Q: A tryptophan on a strand of the target, a DUF3108 domain-containing protein from Caulobacteraceae, meets two helices of a 63-residue minibinder.

Target: MLSLIIALLATVAPPEGEKTWQGKLCAHDPGRNILVGADTYYSYGAAKVWAIRSDKLILVDQARLKGARDKTFYVNNEPVTLNGKTFVKYGLPRVLTAAELNPRPFGARDGVPFYLAKEDLGAEVAYLLTQPVGCEFQPYVVKR

Starting binder: QSKLSKDSQDLLIQIFDNKKKQQAAAGQPSKEDIDEMKKAIINYAKPQLSPKELEEFIKKLDQ

Co-folded model of the target and the binder:
Amino acid sequence: MLSLIIALLATVAPPEGEKTWQGKLCAHDPGRNILVGADTYYSYGAAKVWAIRSDKLILVDQARLKGARDKTFYVNNEPVTLNGKTFVKYGLPRVLTAAELNPRPFGARDGVPFYLAKEDLGAEVAYLLTQPVGCEFQPYVVKR
Amino acid sequence: QSKLSKDSQDLLIQIFDNKKKQQAAAGQPSKEDIDEMKKAIINYAKPQLSPKELEEFIKKLDQ
């Protein structure tokens, strides 16, 4: 496997000279339909996010960096139907790790996925991905 | 007329928001670091937005 490692090390490095800030990313992977977490550099002088994967920096497609922050249903606190039940916004956004959540979405609204806590069988709290940069999620609770 | 896409504007807002929140959570925010990052973001965005678009963008940065 040494030759595979050498081939991976030949991947193009990110552009030099960028001002960066280090943080977390939680992004939906549409191809596999799962939540993926990564350590990242945010390039704030160029509107880029670089994921740290296997000792490489991979430029993240901006289409994967959208969350619910500016969605009408979220801003206006509209209830959301998930799995036949009504959920309502509860409390403030929280920072979570991707490992704390079931990577398979529980549902979606306006293209933004909701997730359950890992191994949650009750499905009474769903976490909306509000901001991929920084792994911010908004709790929604089932309305009784 | 805008050269900076809405997606890029949103991303810069997310990056700046994350910086502000992480510094607040650390309990020792640096206004100088925040102002320097804001300045860098505005300098990047300014030549790519109309004056009206820039005013709206700065308003969102300050939310």

What surrounds that tryptophan?

A: Target Trp21 forms an aromatic patch with Tyr42 and Tyr44. The site also offers hydrophobic Ala47, Leu65 and Val133, and charged Lys66, Arg69, Asp70 and Glu136. Binder helix 1 runs across it, while helix 2 covers Trp21 and the target's Tyr44 loop. All structures and binding outcomes here are computed, not measured. Each round modifies the incumbent, the best design so far.

Q: What does Leu11Val do in binder helix 1?

A: The modelled interaction gets much weaker. Leucine rests against target Ala47, Lys48, Val49 and Leu65, and with the shorter valine the binder has no reliable placement. Lost hydrophobic reach may matter in this background.

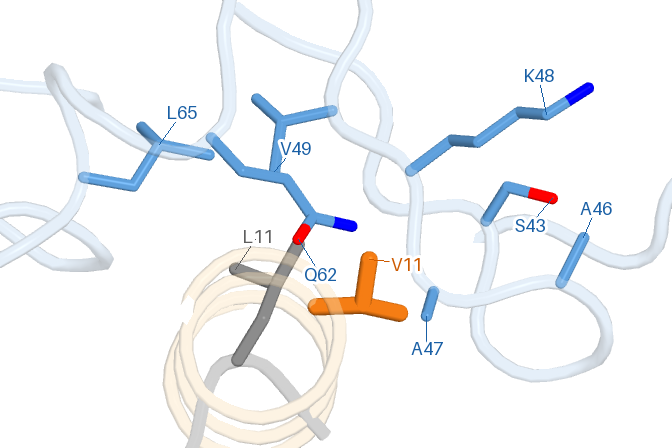
Leu11Val is overlaid on the earlier pose near target Ala47, Val49 and Leu65, with the old side chain gray, the new one orange and target residues blue. These views use one predicted model apiece and draw its polar contacts as dashes; the text goes by what most predictions agree on, which may be fewer bonds.

Q: And Met37Phe, in helix 2?

A: It underperforms in silico. Both side chains touch target Trp21 and Tyr44, but binder Leu12 loses contact with that tyrosine, perhaps because the rigid ring shifts the local packing.

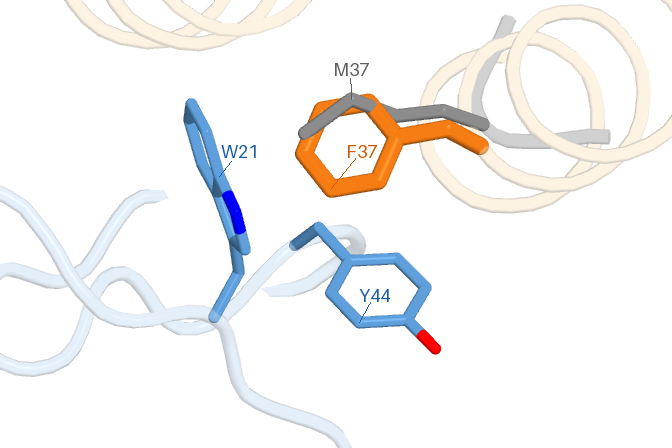
Met37Phe is shown beside target Trp21 and Tyr44.

Q: What about Leu11Val, Asn18Val and Met37Phe together?

A: The trio outperforms the start in silico and becomes the incumbent. In helix 1, Asn18 touches only target Val133, whereas Val18 also reaches Trp21 and Tyr42. Val11 settles against target Ala47, Gln62 and Leu65, and Phe37 keeps methionine's partners. A nonpolar residue at 18 plausibly suits the aromatic patch, but that swap is not isolated, so the credit belongs to the combination.

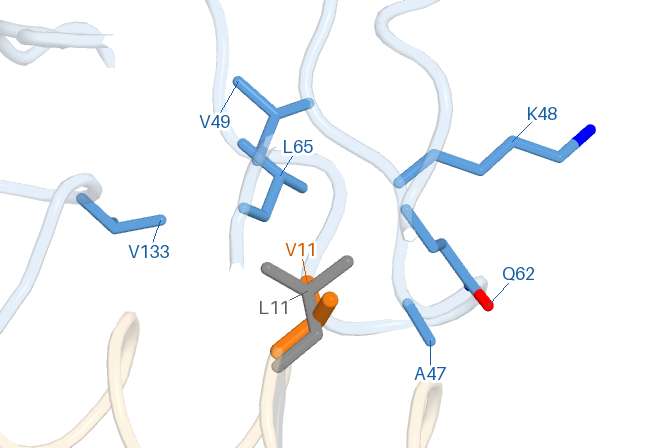
Leu11Val is shown among target Ala47, Gln62 and Leu65.

Q: How do Ile15Trp, Lys19Ile and Phe37Leu fare?

A: By the model, this variant is far less likely to bind. All three original residues touch target Trp21, and no dependable complex emerges without them. Tryptophan may crowd the patch, though the effects cannot be separated.

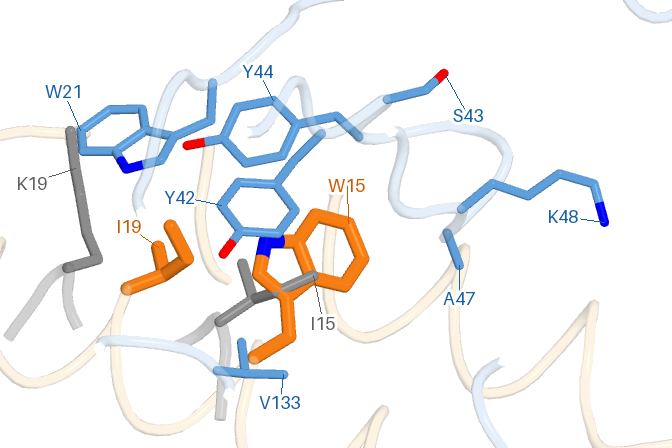
Ile15Trp and Lys19Ile appear with target Trp21, Tyr42 and Tyr44.

Q: What happens with Lys19Pro, in helix 1?

A: The predicted effect is strongly negative. Proline still touches target Trp21, but binder Val18 loses that ring, and binder Tyr44 loses its hydrogen bond to the backbone of target Ala46. Proline lacks a backbone NH and may distort the helix, although losing lysine could matter in itself.

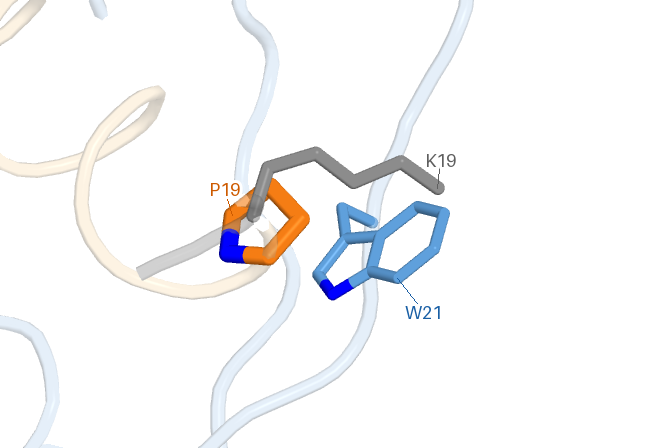
Lys19Pro is shown beside target Trp21.

Q: And Gln14Asn, Val18Asn and Tyr44Phe on the binder?

A: They underperform badly in silico, leaving the binding geometry uncertain. Gln14 hydrogen-bonds to the target backbone at Leu65 and Val133, Val18 meets the aromatic patch, and binder Tyr44 bonds to target Ala46. A shorter amide, added polarity and a missing hydroxyl could each contribute.

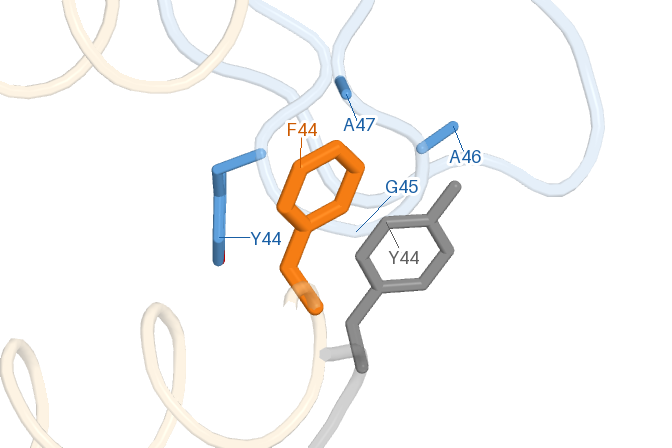
Binder Tyr44Phe is overlaid on the earlier pose near target Gly45 and Ala46.

Q: What of Asp7Glu, Asp10Asn and Ile15Lys, all in helix 1?

A: The modelled interaction becomes far weaker, with no trustworthy arrangement. In the incumbent, Asp7 pairs with target Lys66, Asp10 lies near like-charged target Asp70, and Ile15 sits in the aromatic patch. Burying lysine's charge there is a plausible but unisolated cause.

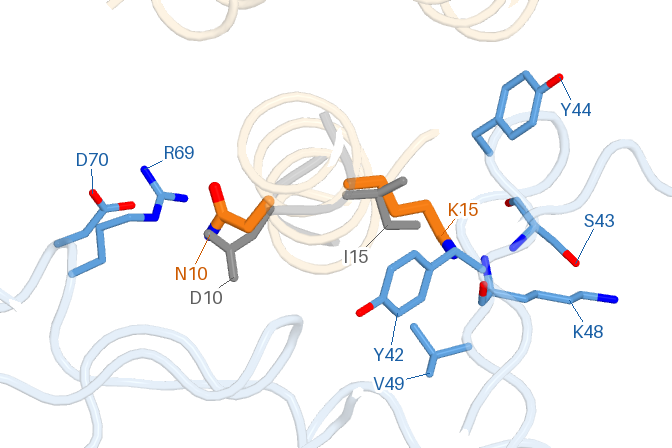
Ile15Lys and Asp10Asn are overlaid on the earlier pose near target Tyr42, Tyr44, Arg69 and Asp70.

Q: Farther along that helix, what does Lys21Asn do?

A: Its predicted effect is negative. Lysine forms a salt bridge with target Glu136, which the shorter, neutral asparagine only grazes. Binder Asp17 also loses its hydrogen bond to target Gln131. The missing charge pair probably contributes.

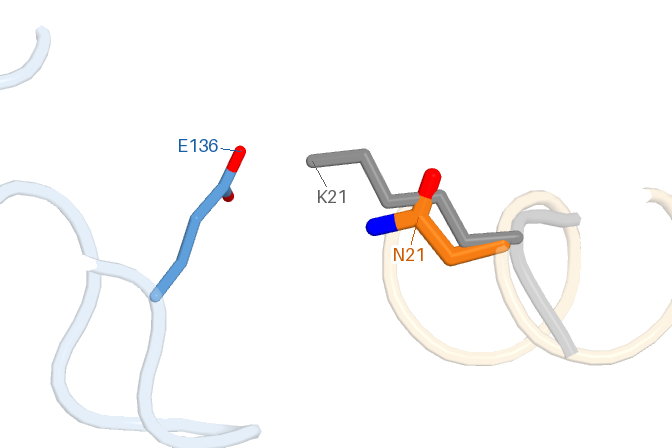
Lys21Asn is shown beside target Glu136.

Q: How about Gln14Glu?

A: Binding becomes much less likely, by the model. Glutamate touches target Arg69 and Gln131 but loses the backbone hydrogen bonds to Leu65 and Val133. Glutamine's amide can donate hydrogen bonds to backbone carbonyls and a carboxylate cannot, which likely explains the drop.

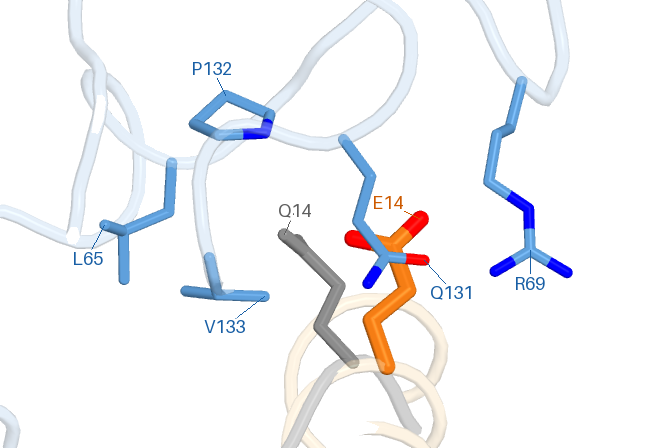
Gln14Glu appears with target Leu65, Arg69, Gln131 and Val133.

Q: And Ile15Leu?

A: The modelled interaction gets stronger, making this the incumbent. Leucine keeps target Trp21 and Tyr42 while giving up Tyr44. Binder Ser8 gains a backbone hydrogen bond to target Gln62, binder Leu12 meets target Ala46, and binder Gln22 bonds to the backbone of target Gln22. Some packing is lost, including binder Val18 against Trp21, but moving the side-chain branch outward may seat the helix better.

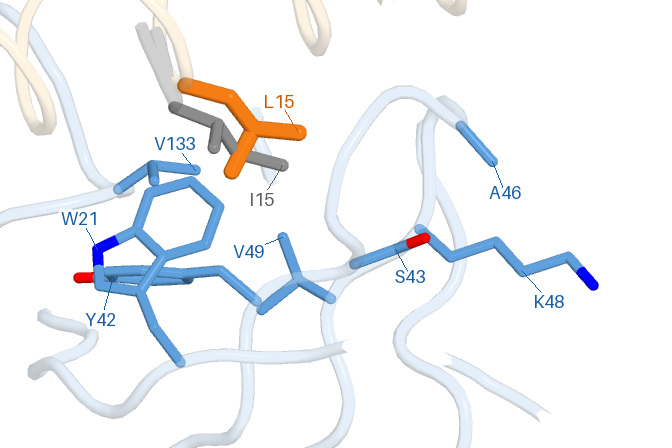
Ile15Leu appears with target Trp21, Tyr42 and Val49.

Q: What does Gln14Glu do in this background?

A: It again underperforms by a wide margin in silico. The same backbone bonds vanish, and a new salt bridge from binder Asp10 to target Lys66 does not compensate. That supports the need for a hydrogen-bond donor here.

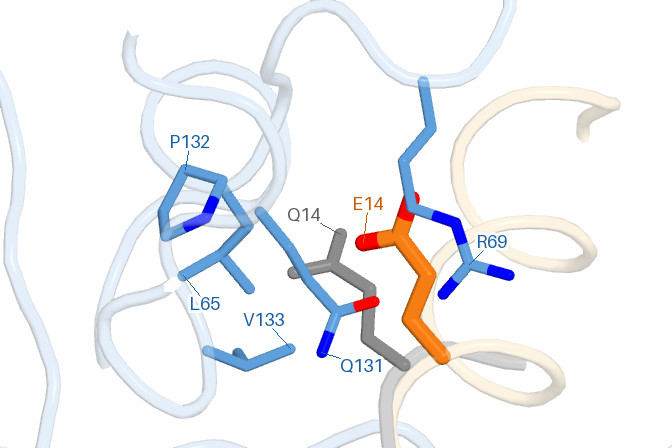
Gln14Glu is shown among target Leu65, Arg69, Gln131 and Val133.

Q: What about Lys19Arg and Gln22Tyr in helix 1, with Glu36Met in helix 2?

A: The predicted effect is large and negative. Arg19 retains contact with target Trp21, but Tyr22 loses glutamine's hydrogen bonds to Trp21 and the backbone of target Gln22. Position 36 has little target contact either way. The lost bonds may matter, though no swap is isolated.

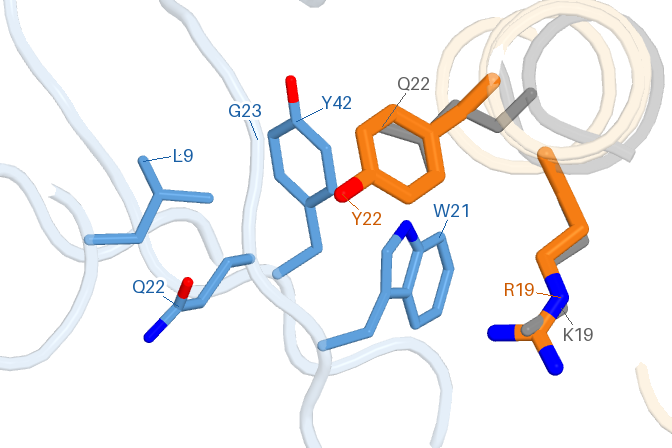
Binder Gln22Tyr and Lys19Arg appear with target Trp21, Gln22 and Gly23.

Q: How does Asp17Glu fare in helix 1?

A: The modelled interaction is essentially unchanged, and the incumbent stays. Aspartate hydrogen-bonds to target Gln131 but sits near negatively charged Glu136, while glutamate merely brushes Gln131. A lost bond and reduced repulsion may cancel.

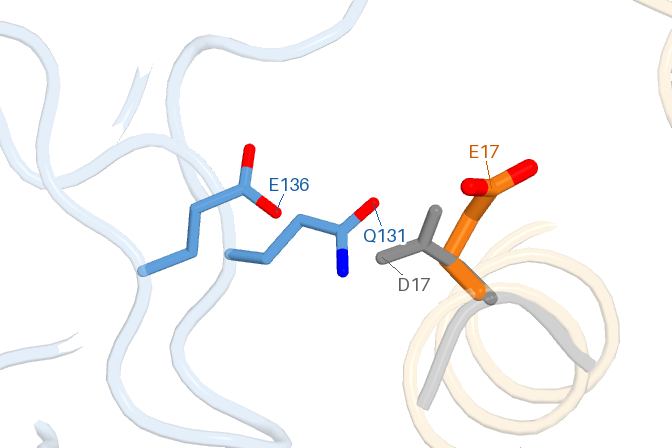
Asp17Glu is shown beside target Gln131 and Glu136.

Q: And Val18Leu, Lys19Trp and Phe37Asn?

A: This round leaves the design far less likely to bind, by the model, and without a convincing placement. Val18 lies against target Tyr42 and Val133, while Lys19 and Phe37 meet Trp21. Extra bulk on helix 1 or lost hydrophobic cover from helix 2 could be responsible.

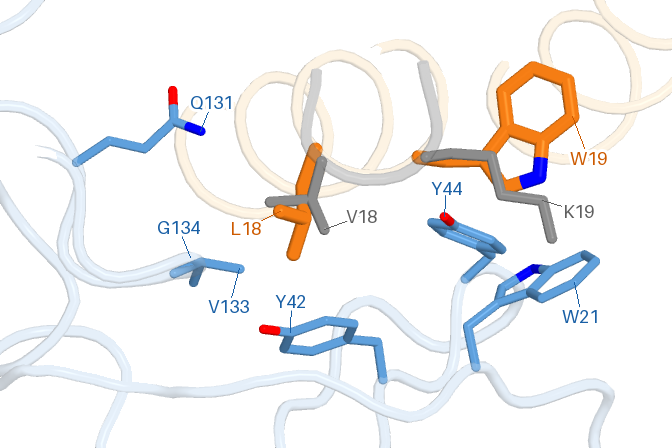
Val18Leu and Lys19Trp appear with target Trp21, Tyr42 and Val133.

Q: What comes of Gln14Arg, Glu36Arg and Phe37Leu?

A: They underperform severely in silico, and the complex cannot be placed with confidence. Arginine may not fit where Gln14 bonds to the target backbone, and leucine offers target Trp21 and Tyr44 less surface than Phe37. Glu36 hardly engages the target, but its swap cannot be ruled out.

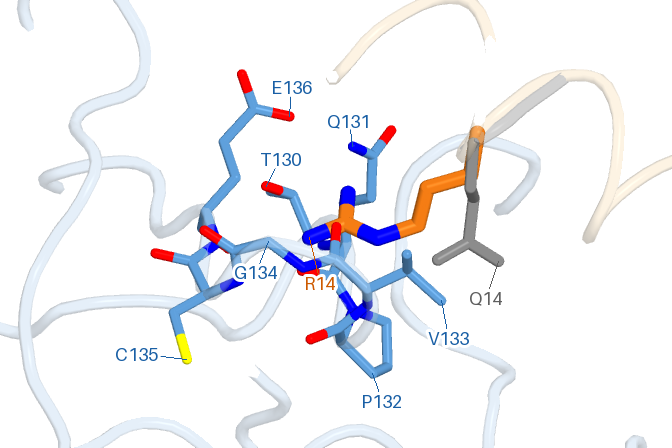
Gln14Arg is overlaid on the earlier pose near target Gln131, Val133 and Glu136.

Q: What does Lys19Leu do?

A: The modelled interaction gets much weaker. Leucine keeps target Trp21 and adds target Tyr44, while binder Leu15 shifts from that tryptophan to the tyrosine. With gains as well as losses, the contacts do not explain so large a drop.

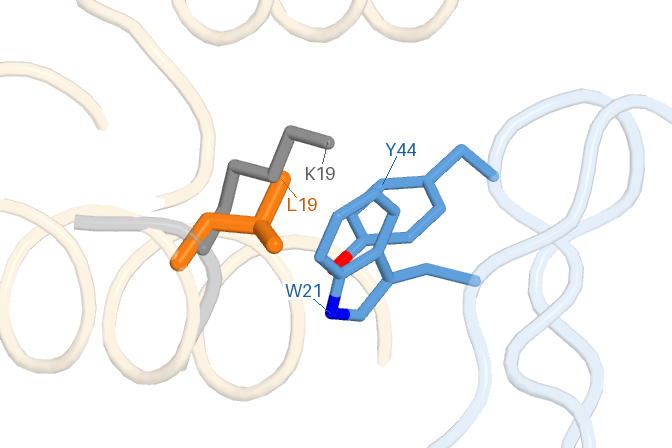
Lys19Leu is shown beside target Trp21 and Tyr44.

Q: How about binder swaps Leu12Phe, Leu15Ile and Tyr44Met?

A: Their predicted effect is negative. Phe12 adds target Gly45 to its Ala46 and Ala47 contacts, while Met44 keeps Gly45 but loses Ala46. Ile15 still meets target Trp21 and Tyr42, yet it reverses a favorable swap, which may account for part of the decline.

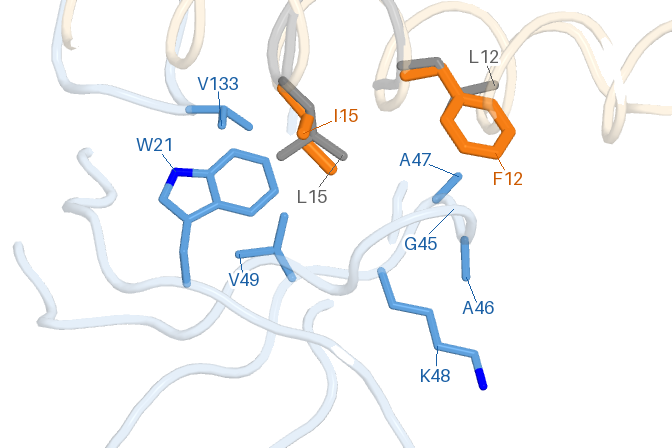
Leu15Ile and Leu12Phe appear with target Trp21, Gly45, Ala46 and Ala47.

Q: And Leu15Phe, Phe37Tyr and Tyr44Phe?

A: The variant is less likely to bind, by the model. Phe15 keeps leucine's partners and spreads onto target Ser43, Tyr44, Ala47, Val49 and Val133, while the other swapped positions keep theirs. However, binder Ser8 loses its backbone bond to target Gln62, and binder Gln22 its bond to Trp21. Broader packing may come at the expense of polar fit.

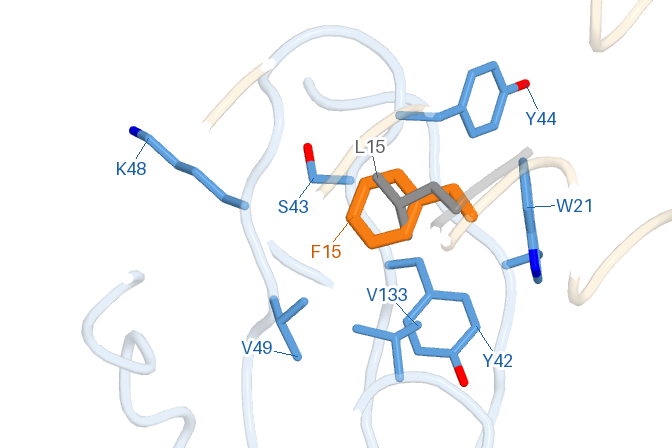
Leu15Phe is shown among target Trp21, Tyr42, Tyr44 and Val133.

Q: What about Asp7Pro, Leu12Trp and Tyr44Arg?

A: They underperform heavily in silico, with no credible binding arrangement. Proline removes the charge that pairs with target Lys66, while the other swaps put bulk and charge where binder Leu12 and Tyr44 meet the target loop around Ala46. Any of these could disrupt the fit.

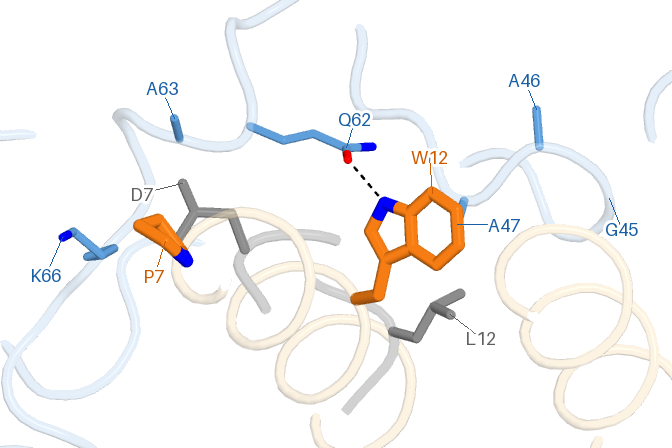
Leu12Trp and Asp7Pro appear with target Ala46, Ala47, Gln62 and Lys66.

Q: Which design comes out best overall?

A: The one carrying Leu11Val, Ile15Leu, Asn18Val and Met37Phe. It far outperforms the start in silico, with a confidently predicted interface.

Final binder: QSKLSKDSQDVLIQLFDVKKKQQAAAGQPSKEDIDEFKKAIINYAKPQLSPKELEEFIKKLDQ

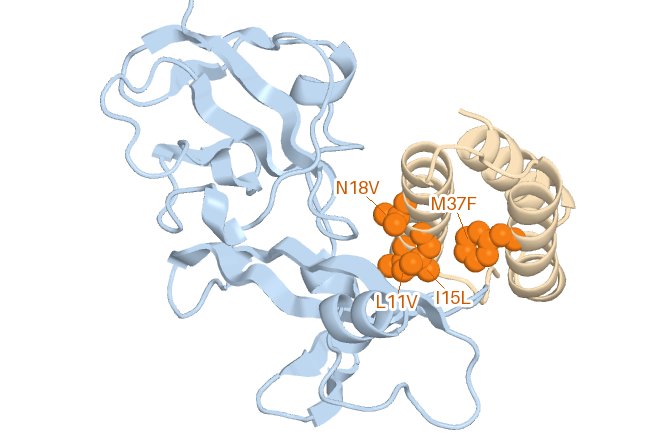
The final complex shows the target in pale blue and the binder in pale orange, with side chains that differ from the start as orange spheres.

Q: So what does this target want from a binder?

A: The predictions favor hydrophobic cover for the target's aromatic patch and Val133, supplied by binder Leu15, Val18 and Phe37, with Val11 near target Leu65. Val11 and Phe37 are each unfavorable alone and come through only together with Val18.

Around that core, they favor Gln14 for bonding to the target backbone, Lys21 opposite target Glu136, and Lys19 beside target Trp21. Binder Asp7, Leu12, Gln22 and Tyr44 look worth keeping, though that evidence comes from combined swaps, and position 17 accepts either acid.

They disfavor glutamate at 14, proline or leucine at 19 and, less certainly, charge or large rings at 15. Added contact alone does not ensure stronger predicted binding.